Scientist: How does a small helical protein grip a surface where exposed aromatic and aliphatic side chains sit among charges and backbone groups that need hydrogen-bond partners? That is the problem for our 75-residue minibinder, whose target is an HTH deoR-type domain-containing protein from Eubacteriales.

The target sequence is: MPAGRMMTEGEKRRMNILEILENRSSPVSGTELAGRLGVSRQVIVQDIALLRADNKEIMSTYRGYMFHNPDMGAGTCVRVFRVNHATEDTLDELQTIVDYGGKVLDVSVEHELYGHITVDLIINNRLDAAEFVANMKTSRDQPLKALTGGSHYHTVAAGEERYLQMIEDELEKKGYIQH

The starting binder is: MSLRELYRRWLEDLSPEEREYFRRAAREALRGLRSGDPSAMEDPELARQFVKLYLLDGYFLGFSSMEEFAEVTAQ

Colleague: It has to cover the greasy patches without stranding the polar groups. All the structures and binding effects we discuss are computed, and none is measured. Each round compares a variant with the reference, meaning the best design so far.

Scientist: If we introduce V51F+K52S into the starting binder, should we expect it to improve?

Colleague: No, expect a large decline. In the binder's third helix, V51 rests against target Y114 and I117, while K52 touches target V119 and hydrogen bonds to the backbone of T118. The variant cannot be placed reliably on the target. Phenylalanine may be too bulky and serine too short, but the two effects cannot be separated.

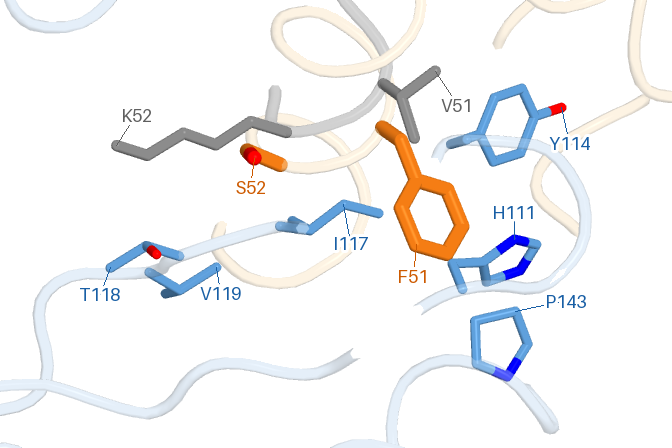
V51F+K52S is shown near target Y114, I117, T118 and V119, with old side chains gray, new ones orange and target residues blue. Only one of the repeated predictions is pictured each time, with dashes for its possible hydrogen bonds; only those that persist from model to model count as bonds in the text.

Scientist: Does the D57R variant outperform the reference at binding?

Colleague: No, they are predicted to perform alike. This third-helix position trades target V45 for Q46, and the binder shifts. Binder S15 gains a hydrogen bond to target E11, and binder E17 a salt bridge to target R5, but the bond to target T118 and some packing disappear. Gains and losses may cancel, and the start remains the reference.

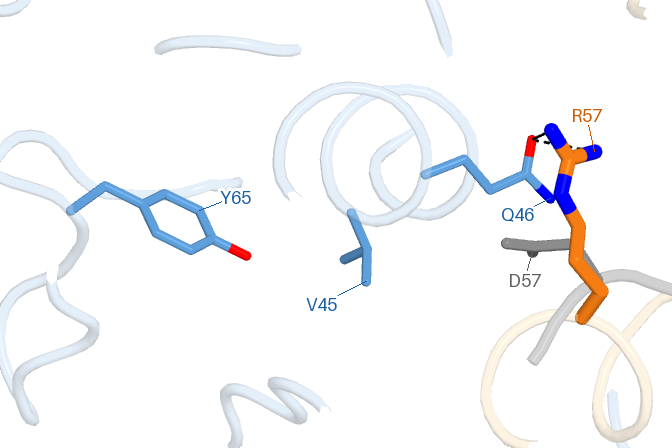
D57R is shown with target V45, Q46 and Y65.

Scientist: Does D37L make the binder hold the target better?

Colleague: No, it is predicted to bind far worse. D37 lies in a binder loop and only grazes target L113, and the leucine variant has no dependable placement. So faint a contact does not explain the drop, though aspartate might help shape the loop.

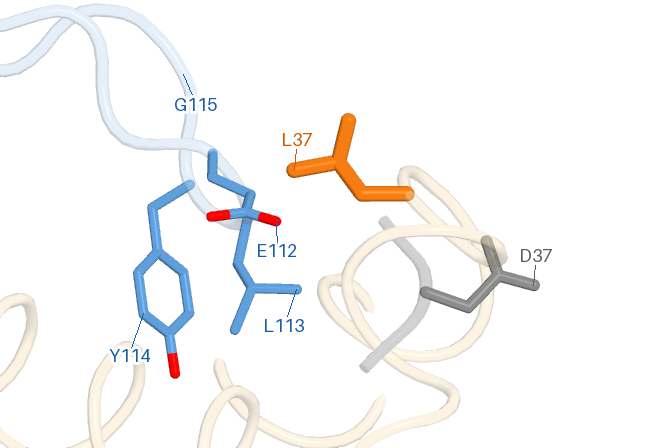
D37L, overlaid on the earlier design's pose, is shown with target E112, L113, Y114 and G115.

Scientist: What is the prediction for Y21V on complex formation?

Colleague: It is predicted to leave complex formation about the same. Y21, in the binder's second helix, touches target A53, and valine reaches both A53 and L50. Contacts with target V43 and S60 lapse elsewhere. The aromatic ring seems dispensable, but the swap is not kept.

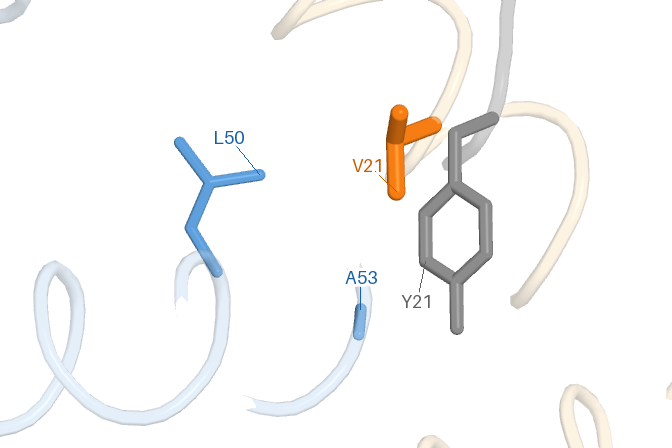
Y21V is shown beside target L50 and A53.

Scientist: Is L56Q likely to strengthen binding?

Colleague: Yes, stronger binding is predicted, and this becomes the reference. In the third helix, leucine lies against target S60 and V119. Glutamine keeps the V119 contact and adds a hydrogen bond to the backbone of target D120. That polar match plausibly outweighs the loss elsewhere of the bond to target T118 and of contacts with V43 and A49.

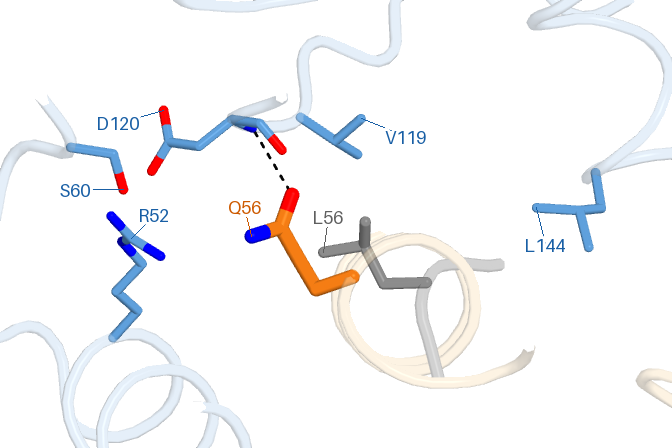
L56Q is shown with target S60, V119 and D120.

Scientist: If we add K52L to that, should we expect an improvement?

Colleague: No, expect a decline. Binder K52 now only brushes target I117, T118 and V119. Leucine settles against V119, while other changes include binder F22 losing target L50. A purely hydrophobic side chain may be a poor partner for this strand's exposed backbone, although the contacts give no clear cause.

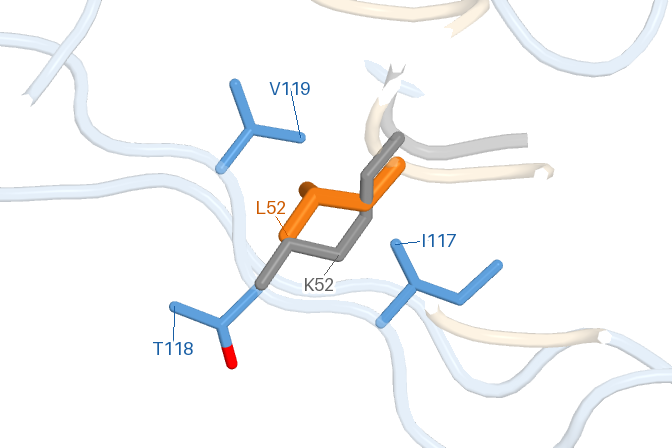
K52L is shown alongside target I117, T118 and V119.

Scientist: Does Q56N outperform the reference?

Colleague: No, their modelled binding is alike, so Q56 stays. Asparagine is one methylene shorter, loses the hydrogen bond to target D120 and only skims target R52 and V119. That bond therefore seems not to be the whole reason glutamine beats leucine. Simply being polar here may matter.

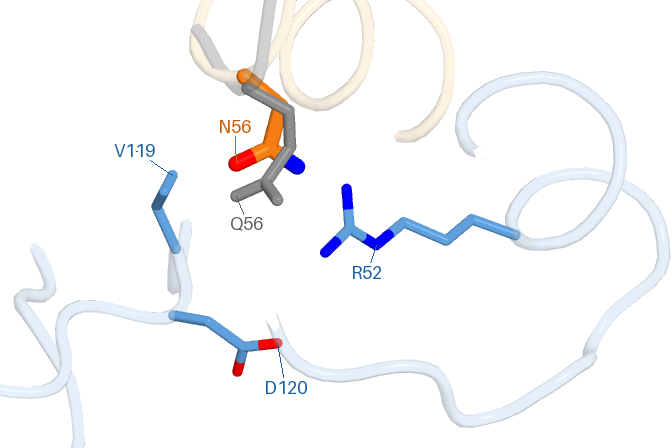
Q56N is shown with target R52, V119 and D120.

Scientist: Does F60T make it bind better?

Colleague: Yes, predicted binding goes up, and F60T joins the reference. The third-helix phenylalanine leans on target Q42, whereas threonine makes only glancing contact with target R41, Q42 and V45. Binder W10 also regains target V43. A large hydrophobic ring may fit badly beside these mostly polar residues, so less contact can be an advantage.

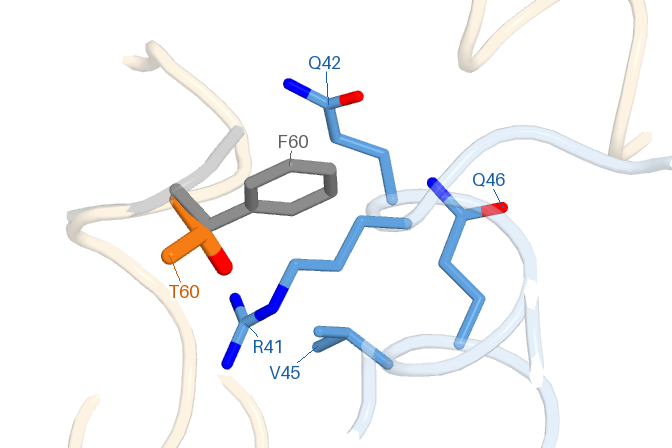
F60T is shown near target R41, Q42, V45 and Q46.

Scientist: How should Y7Q+G32I affect complex formation?

Colleague: It is predicted to be strongly disfavored. Binder Y7, in the first helix, lies against target Q46, and binder G32, in the second, just reaches target L113 and Y114. No trustworthy arrangement emerges for the variant. Isoleucine could crowd a place where glycine allows close approach, but losing the tyrosine could also be responsible.

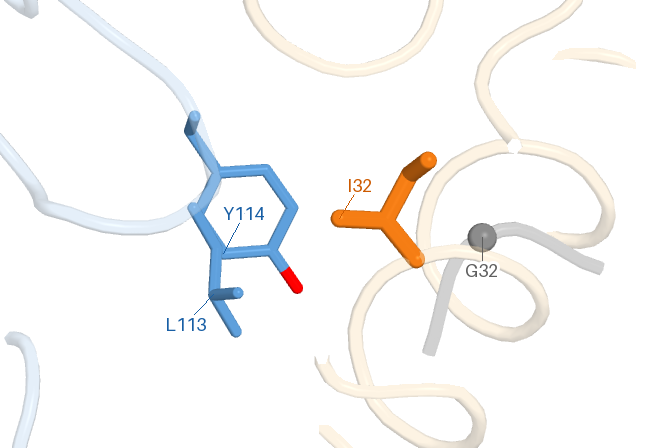
G32I is shown beside target L113 and Y114.

Scientist: Is L3P+K52E likely to strengthen binding?

Colleague: Yes, a gain is predicted, and both swaps carry forward. Binder K52 only brushes the target strand, but E52 fits against I117 and T118 and hydrogen bonds to the T118 backbone, presumably accepting from its NH. At the start of the first helix, where proline is often tolerated, position 3 gives up target Q42 and grazes Q46. Binder R48 loses its bond to target Y114. The strand contact is an appealing explanation, but neither swap is tested alone.

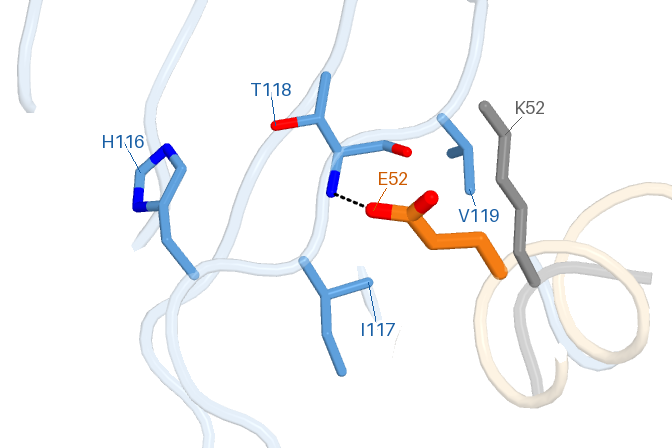
K52E is shown with target H116, I117, T118 and V119.

Scientist: If we introduce M41V+M66S, should the binder improve?

Colleague: No, expect a large decline. Binder M41, in a loop, and M66, in the fourth helix, both press against target Y114. Valine scarcely reaches it, and serine has no lasting target contact. The binder shifts, and its L33 backbone bonds to target H111 instead of Y114. The long, flexible methionines probably help enclose the ring, though their separate shares are unknown.

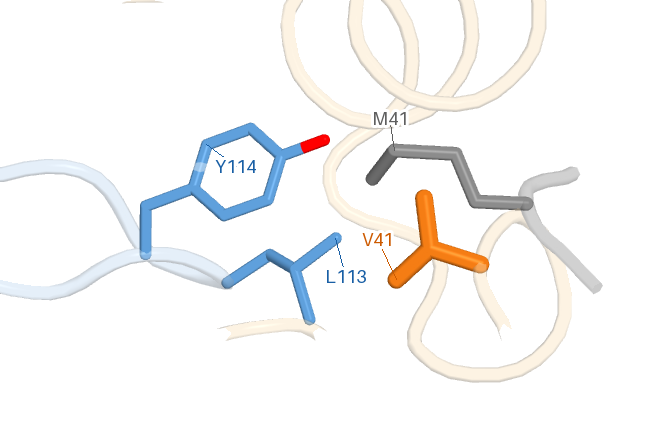
M41V is shown with target L113 and Y114, with the old binder overlaid on the new pose.

Scientist: Does T60E+L61M outperform the reference?

Colleague: Yes, it is predicted to outperform it, and both third-helix swaps are kept. Glutamate retains threonine's contact with target V45 and adds a salt bridge to target R41. Methionine rests against target Q46, which leucine hardly reaches. Charge pairing and closer packing could each contribute.

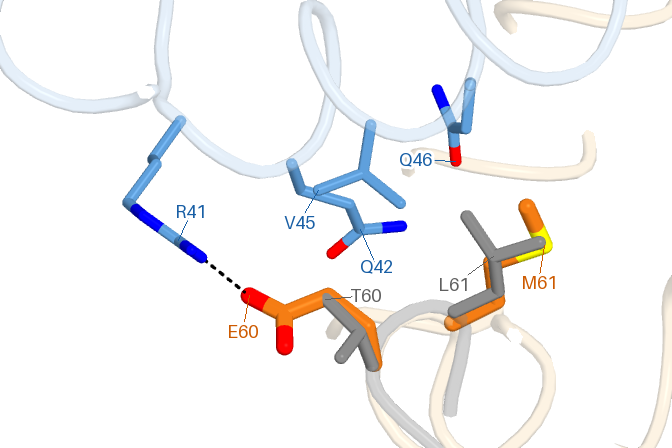
T60E+L61M is shown with target R41, Q42, V45 and Q46.

Scientist: Does A47F+E60Q make it bind the target better?

Colleague: No, computed binding is far worse. A47, in the binder's third helix, touches target Y114. Phenylalanine reaches target L113 too, but Y114 loses its hydrogen bonds with the backbone of binder A29 and L33, and its contact with binder M41. Meanwhile, neutral Q60 gives up the salt bridge to target R41. Crowding, lost charge or both may be to blame.

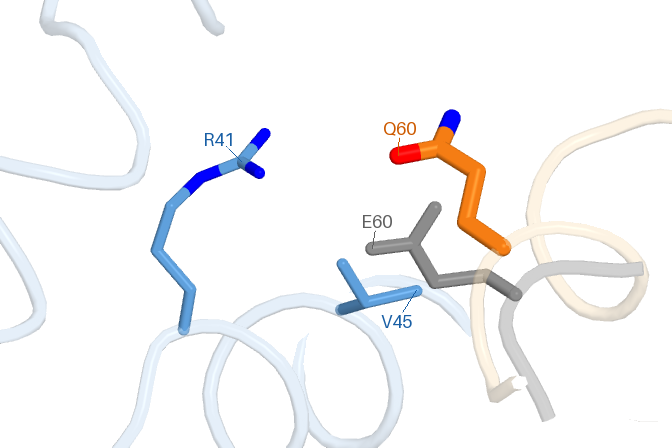
E60Q is shown beside target R41 and V45.

Scientist: What is the forecast for L55V+Y59D on complex formation?

Colleague: It is predicted to be essentially unaffected, so the reference stands. In the third helix, position 55 keeps target L147 and exchanges P143 for V119 and L144. Position 59 keeps target Q142 and P143 but loses S139 and D141. This patch appears to tolerate smaller side chains, at least as a pair.

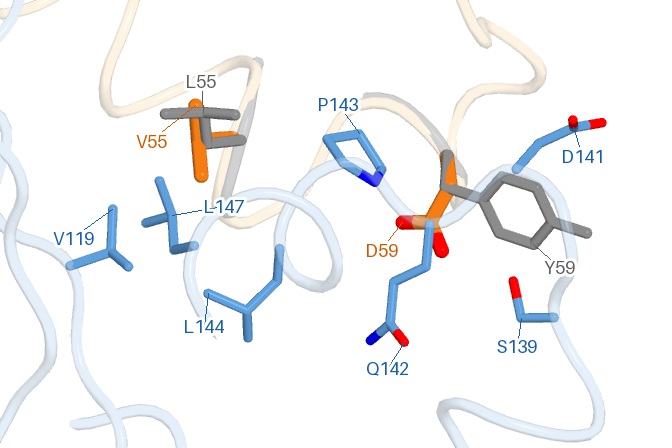
L55V+Y59D is shown with target V119, Q142, P143, L144 and L147.

Scientist: Is W10R likely to strengthen binding?

Colleague: No, it is expected to weaken it greatly. W10, in the binder's first helix, lies across target Q46 and L50 and hydrogen bonds to D47. Arginine finds no steady partner, despite that nearby acid. The binder shifts, and its P3 and L6 lose their hold around target Q42 and V43. The indole seems to anchor this helix.

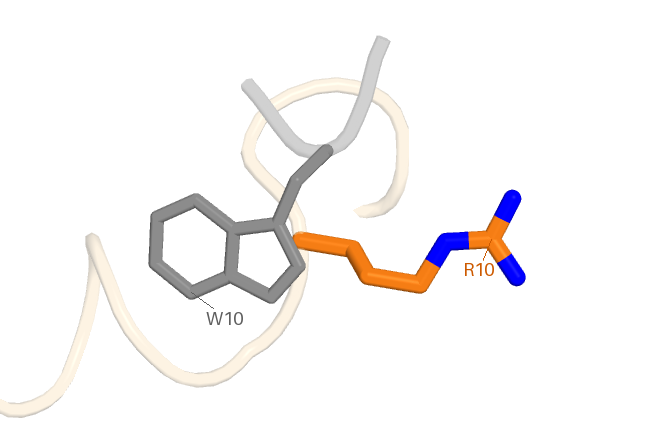
W10R is shown with the old binder overlaid on the new pose.

Scientist: With L14D+D57Y, should we expect the binder to improve?

Colleague: No, expect a decline. Binder L14, in a loop, lightly touches target R14 and L50, and aspartate holds neither. At binder position 57, tyrosine leaves target V45 and merely skims S60. Contacts with target Q42, V43 and L50 also lapse elsewhere. Since bulky arginine is tolerated at 57, size alone is an unlikely explanation, and either swap could be at fault.

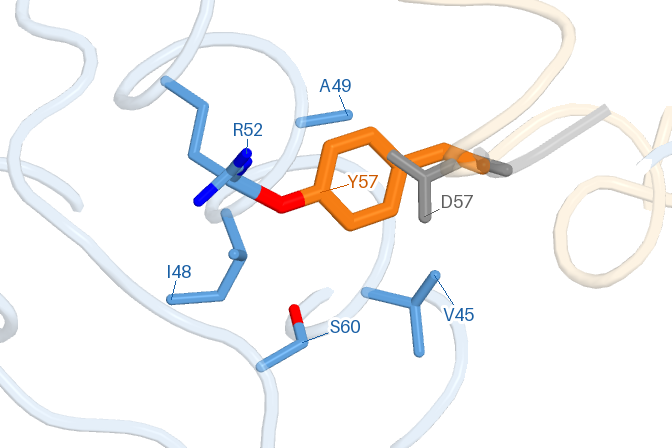
D57Y is shown with target V45, A49, R52 and S60.

Scientist: Does W10F+V72F outperform the reference at binding?

Colleague: No, it is predicted to underperform. Binder F10 still covers target Q46 and L50, but lacks the indole NH to bond with D47. Contacts with target V43 and V119 are lost elsewhere. Binder position 72, in the fourth helix, has no persistent target contact with either side chain. That points toward position 10, although an indirect effect of V72F remains possible.

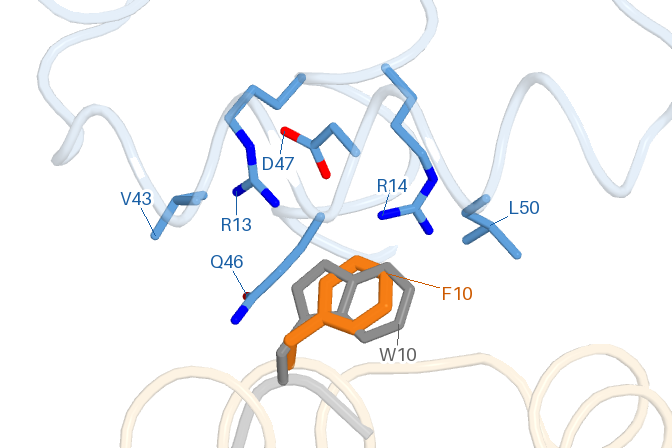
W10F is shown with target V43, Q46, D47 and L50.

Scientist: Which design comes out best overall?

Colleague: The one carrying L3P+K52E+L56Q+F60E+L61M relative to the start. It is predicted to bind far better than the starting binder, and its interface is modelled with confidence.

Its sequence is: MSPRELYRRWLEDLSPEEREYFRRAAREALRGLRSGDPSAMEDPELARQFVELYLQDGYEMGFSSMEEFAEVTAQ

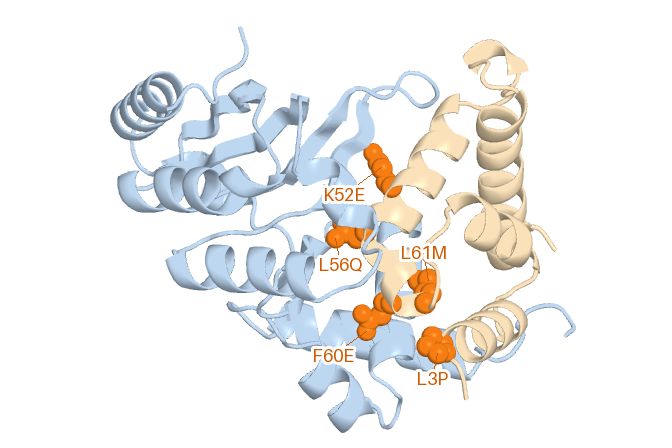
The whole final complex is shown with the target pale blue, the binder pale orange and the side chains that differ from the start as orange spheres.

Scientist: So what does this target want from a binder?

Colleague: The predictions favor a snug enclosure for target Y114, built from binder M41, M66, compact A47 and V51, and the backbone of A29 and L33. They also favor tryptophan at binder position 10, offering both a broad ring and a hydrogen-bond donor.

Along the third helix, they favor polar partners for polar groups: binder E52 by the backbone of target T118, an amide at binder position 56 near target V119 and D120, and binder E60 opposite target R41, with binder M61 against target Q46. Support for E52, E60 and M61 comes from paired swaps. Binder positions 21, 55 and 59 look more forgiving.

The predictions argue against leucine at binder positions 37, 52 and 56, phenylalanine at 60 and arginine at 10. Less certainly, because those swaps come in pairs, they argue against adding bulk at binder positions 32, 47 and 51 or shortening the methionines around target Y114.